Tuning a minibinder against methylated DNA-protein cysteine methyltransferase

The target is methylated DNA-protein cysteine methyltransferase: MANEDKKDFNAMLNNPKDMPKFQKVTDPGTIEKYGGDAMYFAPPADYDQIMRQVPFGKVTTVGDIREFLAKESGGDFTEPITAGIFVSIAAWASEQRETDKTPYWRTLKAGGELNPKYPGGVEAQKEKLEAEGHTITARGRKNLRYYVRDYEDALFPLKWE

The starting binder is: QEVKISPRTLRRAGPLLEVLENLAEDFEDDPDITVESLLEYADDADDDETKDATILLAALVQERRRRRQ

In silico complex, binder last:
């Protein structure tokens, strides 16, 4: 692979992509689902900043980050599509830095599931989480999915300082 | 390769079309966001609504990039 093909995830992380912003949702079903019409969009750097809060031995989820952002912005919900993308960008950007690491392995998918898109895949994330005292369980047969056992007991209460 | 949009996907993601079109505009010129990567994110989505919305986003990015050729 030529060096020119290498992505610059730190540039992606620091590109706000016209965010933060609100967009009013008009679909009645969507409004009912989320309890309001104010959809919040946070830039990649905001996800990274929140992910950095999670200390050794604790975890968070993308859903908890989304809920936190919605509450802090005054919105009704944070849209989920860019949330997954921007968390992944933050993880890969951390691997491209020599210092100032983001402990991205502590940010889980729904239900405490490990994220196969993180650097090194689920195996690397599992190793990091086990080193912090977590127990990882596998579900499935051929397409195993990995979860932090009792992850709710290790959830960190997110805050904006 | 062409992103296929099923009637179910369009129905479930359609209410967010304006939002998705705005995101497609934001991503159109981003060389690090590819149609392939968006489809991979859709496969990893936590729920069907997010999956369907991400698939529609990929189609919108693909169409916008095609029109620029």
């Amino acid at each position: 692979m030529a060096n020119e093909d290498k992505k610059d995830f730190n540039a992606m992380l620091n590109n706000p992509k016209d965010m933060p912003k609100f967009q009013k949702v008009t679909d009645p079903g969507t409004i009912e689902k989320y309890g309001g019409d104010a959809m919040y969009f946070a830039p990649p750097a905001d996800y990274d900043q929140i992910m950095r809060q999670v200390p050794f031995g604790k975890v968070t989820t993308v859903g908890d980050i989304r809920e936190f952002l919605a509450k802090e912005s005054g919105g009704d919900f944070t849209e989920p599509i860019t949330a997954g993308i921007f968390v992944s960008i933050a993880a890969w950007a951390s691997e491209q830095r020599e210092t100032d690491k983001t402990p991205y392995w502590r940010t889980l998918k729904a239900g405490g599931e490990l994220n196969p898109k993180y650097p090194g895949g689920v195996e690397a994330q599992k190793e990091k989480l086990e080193a912090e005292g977590h127990t990882i369980t596998a579900r499935g047969r051929k397409n195993l999915r990995y979860y932090v056992r009792d992850y709710e007991d290790a959830l960190f209460p997110l805050k904006w300082e | 390769q062409e992103v296929k949009i099923s009637p179910r996907t369009l129905r479930r993601a359609g209410p967010l079309l304006e939002v998705l079109e705005n995101l497609a505009e934001d991503f159109e010129d981003d060389p690090d966001i590819t149609v392939e990567s968006l489809l991979e994110y859709a496969d990893d989505a936590d729920d069907d609504e997010t999956k369907d919305a991400t698939i529609l986003l990929a189609a919108l990015v693909q169409e916008r990039r095609r029109r620029r050729q």

Every structure and effect here comes from a model's prediction, with no experimental confirmation.

Do asparagine in place of Val19, tyrosine in place of Glu40 and isoleucine in place of Thr54 strengthen the binder's hold on the target? No, predicted binding gets weaker. In the starting design, our first template, Val19 rests against the target's Gln23, Met39 and Phe41, Thr54 meets its Ile81, and Glu40 grazes its Lys117. The mutant cannot be placed reliably. A polar amide may suit the greasy Met39 and Phe41 poorly, but no swap is tested alone, and none is kept.

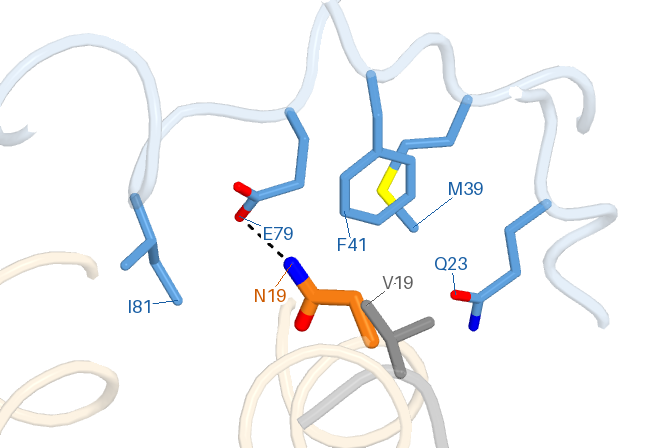
Asparagine in place of Val19, near target Gln23, Met39 and Phe41, with the old side chain gray, the new one orange and target residues blue. Dashes in these pictures mark polar contacts in a single prediction; a bond that most other predictions lack is treated as absent in the text.

Does the mutant with leucine in place of Tyr41 and aspartate in place of Glu49 lose affinity? Yes, much predicted affinity is lost. Tyr41, on the binder's third helix, lies against target Ile85 and Ser88, while Glu49, on the fourth, forms a salt bridge with target Lys33. The shorter aspartate might not reach that lysine, though without a dependable model of the complex, either swap could be responsible.

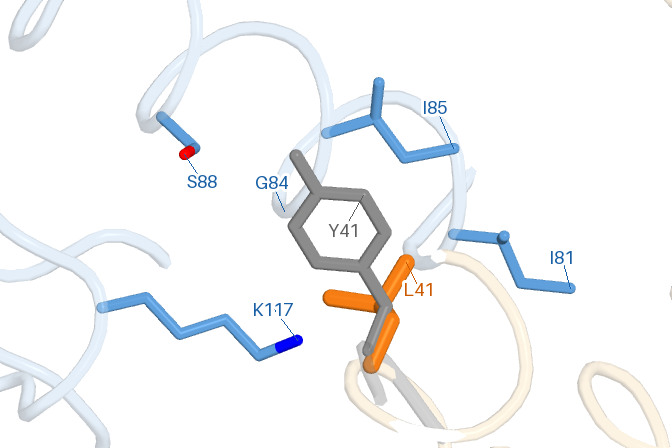
Leucine in place of Tyr41, near target Ile81, Ile85 and Ser88.

So if we introduce glutamate in place of Asp26, does binding go down? No, it is predicted to hold steady. Either acid on this turn of the second helix pairs with target Lys21 and sits near the like charge of target Asp18, so extra length seems to leave the balance intact. The template keeps aspartate.

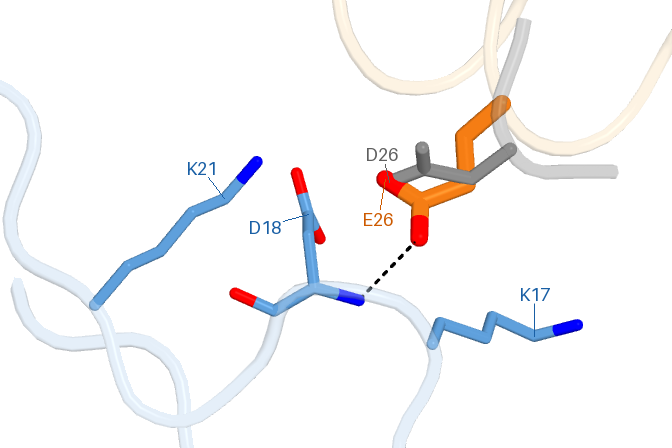
Glutamate in place of Asp26, near target Lys17, Asp18 and Lys21.

Does binding rise with asparagine in place of Asp44 and methionine in place of Ala53? Yes, predicted binding rises sharply, and this mutant becomes the template. Asn44 retains a backbone hydrogen bond to target Lys109 and adds hydrogen bonds to that lysine and target Asn115. An amide can donate hydrogen bonds as well as accept them, which may suit this loop. Met53 only brushes target Ile81, where alanine sat snugly, and binder Phe27 gains contact with target Ile85. The contacts point toward Asn44, but the credit belongs to the pair.

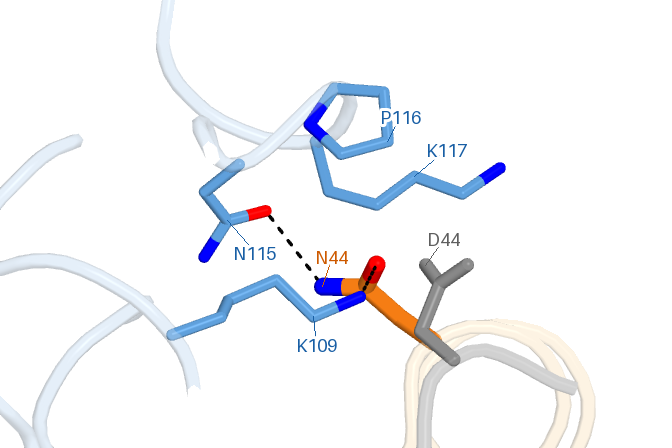
Asparagine in place of Asp44, near target Lys109, Asn115 and Lys117.

Could you tell whether affinity is lost or gained with histidine in place of Arg12, serine in place of Asp32 and threonine in place of Asp46? Computed affinity suffers a large loss, and the binder's placement becomes uncertain. Arg12 has no lasting target contact, but Asp32 touches the target's Lys7 and Met12, and Asp46 lies against its Lys109 and hydrogen bonds to its Ala110 backbone. Removing two loop acids beside lysines plausibly outweighs any relief of repulsion from target Glu113.

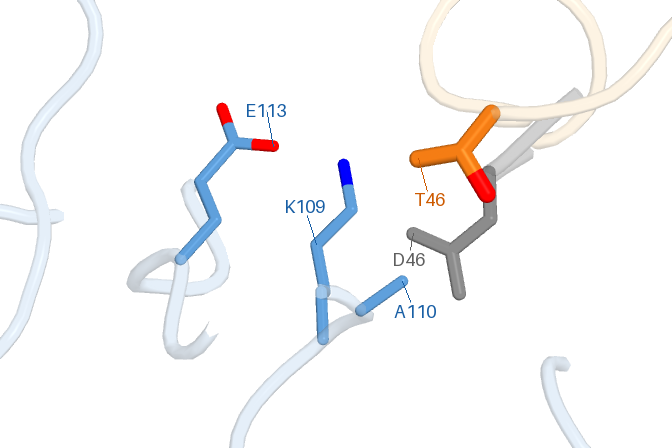
Threonine in place of Asp46, near target Lys109, Ala110 and Glu113.

Is binding increased, decreased or unchanged by glutamine in place of Asp26 and aspartate in place of Asn44? Decreased, in the prediction. Gln26 trades the salt bridge with target Lys21 for a hydrogen bond to target Asp18. Asp44 gains a salt bridge with target Lys109 but loses the amide's hydrogen bonds to that residue and target Asn115. This loop may value hydrogen bonds above charge, although the second swap clouds the comparison.

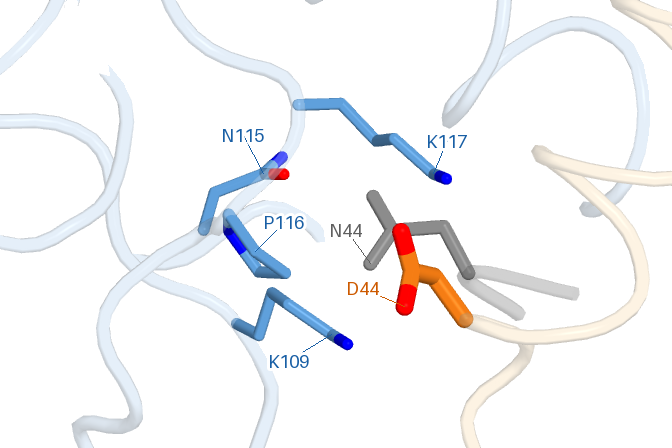
Aspartate in place of Asn44, near target Lys109, Asn115 and Lys117.

Does tyrosine in place of Leu57 strengthen the binder's grip? No, modelled binding gets far weaker, with no trustworthy bound arrangement. Leu57, on the fourth helix, only skims target Ile81, so its contacts hardly explain the loss. A bulky ring might crowd the interface or disturb the binder's own packing.

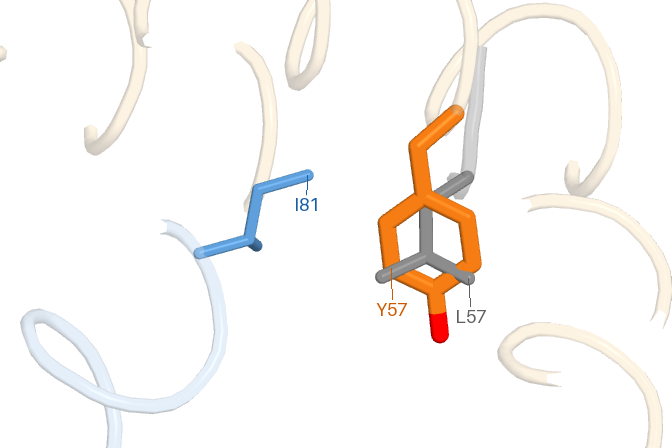
Tyrosine in place of Leu57, near target Ile81.

Does the mutant with threonine in place of Glu49 lose affinity? Yes, the predicted loss is large, and the model cannot settle on a complex. In this template Glu49 makes only glancing contact with target Thr30 and Lys33. Its charge and reach may matter more than that suggests, or threonine, which branches near the backbone, may unsettle the helix.

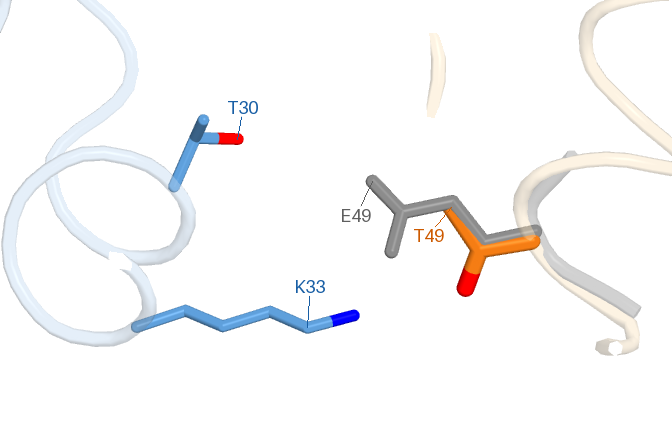
Threonine in place of Glu49, near target Thr30 and Lys33.

If we introduce methionine in place of Leu20 and glutamate in place of Leu23, does binding go down? Yes, it drops steeply in the model. Met20 rests on target Ile81, while Glu23 puts a charge against target Phe41 and close to the negative target Glu79. Binder Phe27 also loses touch with target Lys17 and Phe86. An acid on a hydrophobic patch, beside another acid, seems the likelier culprit.

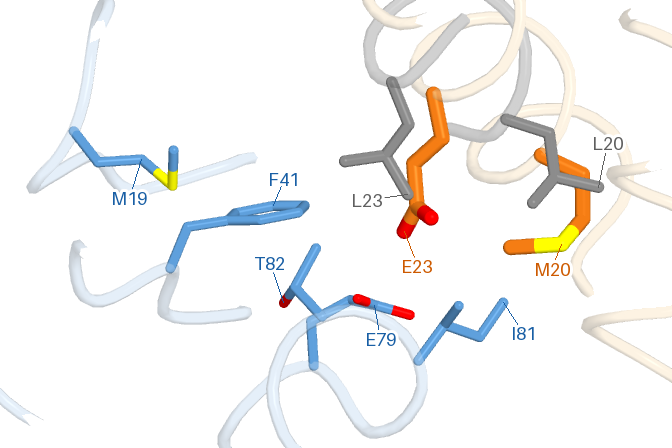
Glutamate in place of Leu23 and methionine in place of Leu20, near target Phe41, Glu79 and Ile81.

Does binding rise with aspartate in place of Ser37? Yes, predicted binding rises, and the swap joins the template. Serine, on the third helix, scarcely reaches target Lys7, whereas aspartate forms a salt bridge with it and leans on target Met1. The binder's second helix also gains contacts with target Phe41, Ile81 and Thr82, though its Thr50 and Thr54 lose theirs with Ile81. This swap earns the credit alone, probably through the new charge pair.

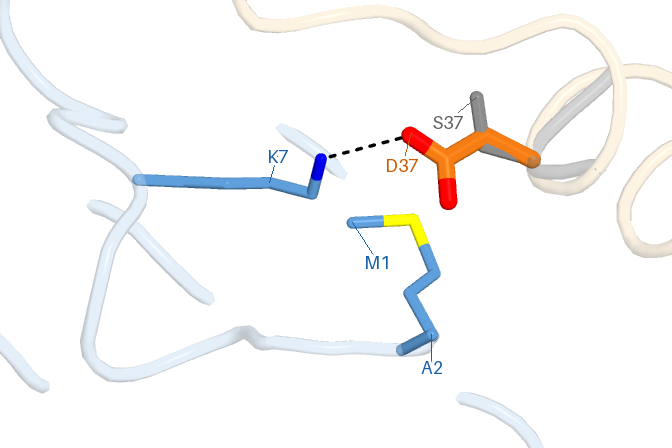
Aspartate in place of Ser37, near target Met1, Ala2 and Lys7.

Would you expect a loss or a gain of affinity from isoleucine in place of Glu36 and glutamate in place of Leu38? A heavy loss is predicted, with no convincing placement of the binder. Glu36 just grazes target Ala2, and Leu38 target Ile85, so the contacts say little. Leu38 may help hold the binder's helices together, a job a charged residue does poorly.

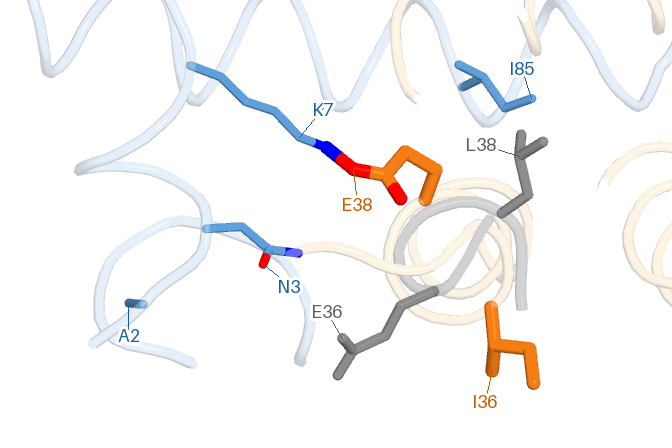
Glutamate in place of Leu38 and isoleucine in place of Glu36, near target Ala2, Lys7 and Ile85.

How would you classify binding with tyrosine in place of Asn22, aspartate in place of Asn44 and glutamine in place of Glu49? Greatly decreased, as computed. Tyr22 gives up a hydrogen bond to target Gln23 and lies on target Phe41. Asp44 again loses the bond to target Asn115, and Gln49 reduces the salt bridge with target Lys33 to a hydrogen bond. These polar losses may add up.

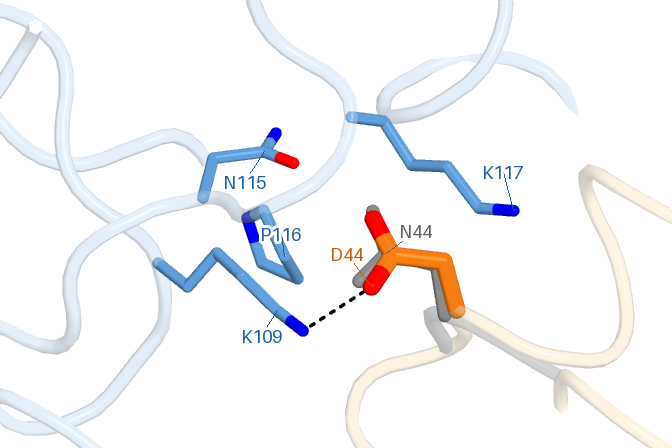
Aspartate in place of Asn44, near target Lys109, Asn115, Pro116 and Lys117.

Do methionine in place of Leu16, isoleucine in place of Asp26 and alanine in place of Tyr41 strengthen the hold? Yes, predicted binding strengthens, and all three enter the template. Met16 settles against target Thr30 and Met39, which leucine only brushes. Ile26 keeps contact with target Lys17, shedding both the bridge to target Lys21 and the repulsion from target Asp18. Ala41 still meets target Ile85, and binder Glu18 gains hydrogen bonds to target Gln23 and Thr26. Closer packing and less repulsion could both contribute, but their shares are unknown.

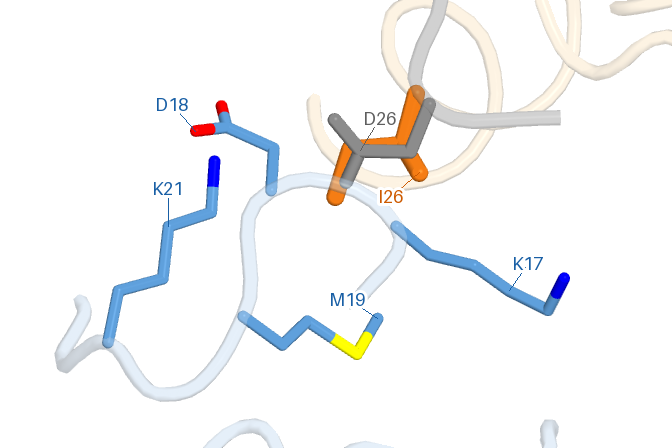
Isoleucine in place of Asp26, near target Lys17, Asp18 and Lys21.

Does the mutant with leucine in place of Phe27, glutamine in place of Leu38 and alanine in place of Glu40 lose affinity? Yes, modelled affinity is lost. Phe27 covers target Thr82 and Phe86, whereas the smaller leucine hardly reaches Thr82. Ala40 forfeits a salt bridge with target Lys117 and a hydrogen bond to the target's Met1 backbone. Either loss could matter, as could the new polarity of Gln38, whose target contact stays faint.

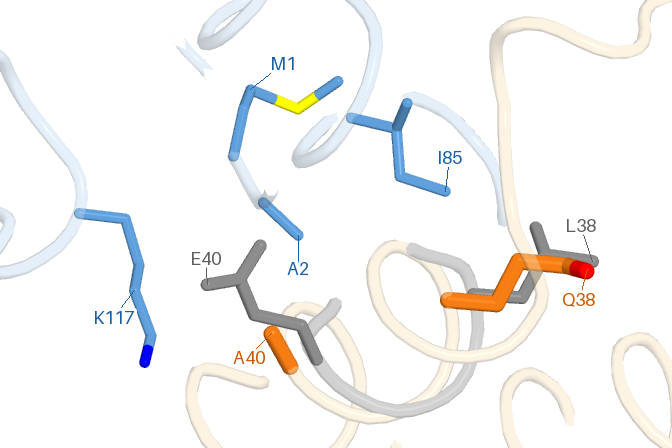
Alanine in place of Glu40 and glutamine in place of Leu38, near target Met1, Ile85 and Lys117.

So with aspartate in place of Glu18, aspartate in place of Glu36 and leucine in place of Glu40, does binding go down? No, it holds steady in the prediction, and the template stands. Asp18 loses the hydrogen bonds to target Gln23 and Thr26, Asp36 draws back from target Ala2, and Leu40 touches that alanine instead of pairing with target Lys117. These polar contacts look dispensable, perhaps because water competes for them or leucine's packing compensates.

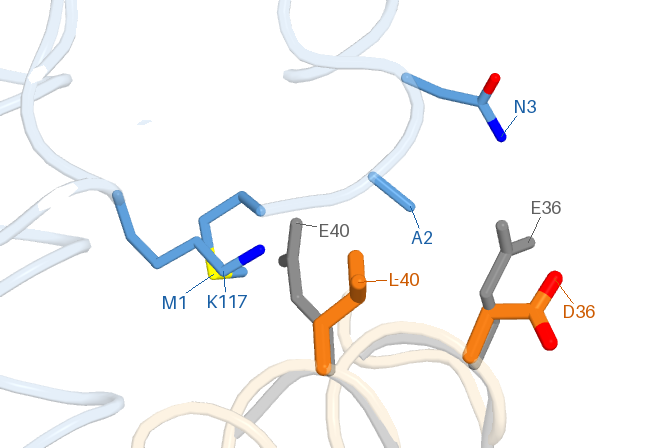
Leucine in place of Glu40 and aspartate in place of Glu36, near target Met1, Ala2 and Lys117.

Does binding rise with tyrosine in place of Phe27, glutamine in place of Glu40 and alanine in place of Leu57? No, predicted binding falls a long way. Tyr27 leaves target Thr82 and Phe86 for target Ile85, Gln40 loses the bridge to target Lys117, and Ala57 no longer reaches target Ile81. Since the previous mutant tolerates losing that bridge, suspicion falls on the added hydroxyl at 27 or a cavity at 57.

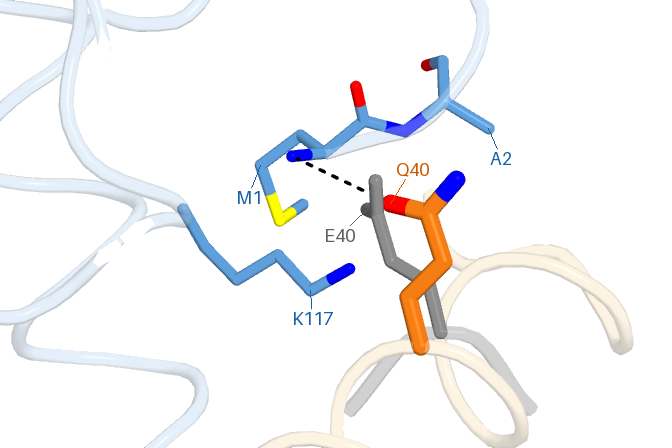
Glutamine in place of Glu40, near target Met1, Ala2 and Lys117.

Can you say whether arginine in place of Glu18 loses or gains affinity? The model predicts neither, so the template is retained. Arginine merely skims target Gln23 and abandons glutamate's contacts with target Val25 and Thr26. Even a reversed charge makes little difference, which suggests that this position contributes less than its hydrogen bonds imply.

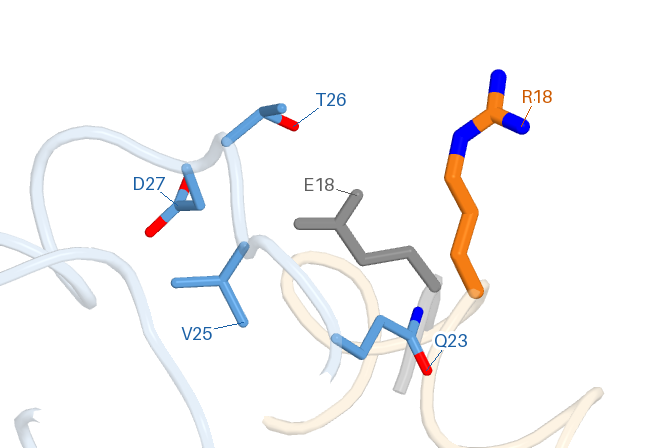
Arginine in place of Glu18, near target Gln23, Val25 and Thr26.

Is binding increased, decreased or unchanged by glutamine in place of Glu18 and phenylalanine in place of both Leu20 and Leu23? Markedly decreased, by prediction. Gln18 keeps a hydrogen bond to target Thr26. Both rings touch target Ile81, and Phe23 also meets target Phe41, Glu79 and Thr82, but binder Val19 loses Phe41. Given the tolerance at 18, the rings probably shift the second helix out of its close fit.

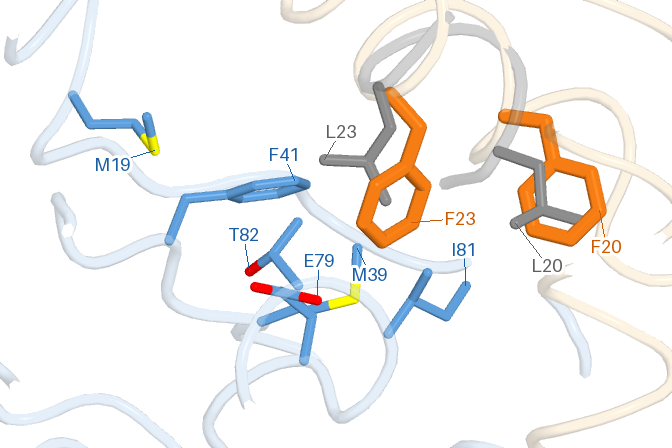
Phenylalanine in place of Leu23 and Leu20, near target Phe41, Glu79, Ile81 and Thr82.

The best design overall, predicted to bind far better than the start, carries the new residues Met16, Ile26, Asp37, Ala41, Asn44 and Met53: QEVKISPRTLRRAGPMLEVLENLAEIFEDDPDITVEDLLEAADNADDDETKDMTILLAALVQERRRRRQ

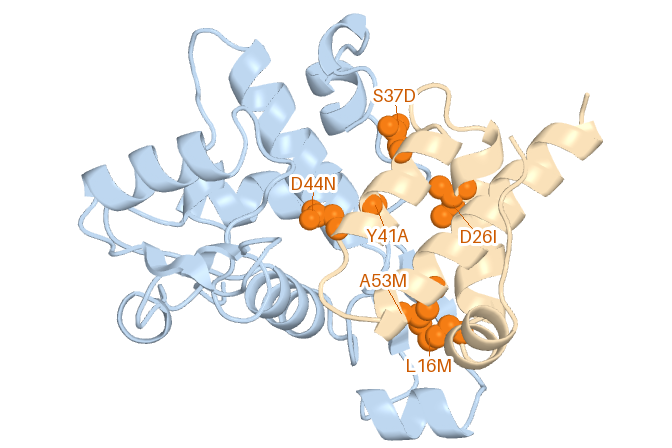
The final complex, with the target pale blue, the binder pale orange and side chains that differ from the start as orange spheres.

The predictions favor a closely fitted hydrophobic face, with binder Val19, Leu20, Leu23 and Phe27 spread over the target's Met39, Phe41, Ile81, Thr82 and Phe86. Methionine at 16, isoleucine at 26 and a small residue at 41 are favored as a group. Around that face, the preferred polar anchors are an acid at 37 for target Lys7, glutamate at 49 for target Lys33 and, though never tested alone, an amide at 44 for target Lys109 and Asn115. Binder positions 18, 36 and 40 appear more forgiving.

The predictions argue against tyrosine at 57 and threonine at 49, each costly by itself despite faint contact with the target. From combined swaps, and so less certainly, they also discourage an acid at 23, aromatic rings at 20 and 23, replacing Phe27, a polar residue at 38, and removing the loop acids at 32 and 46.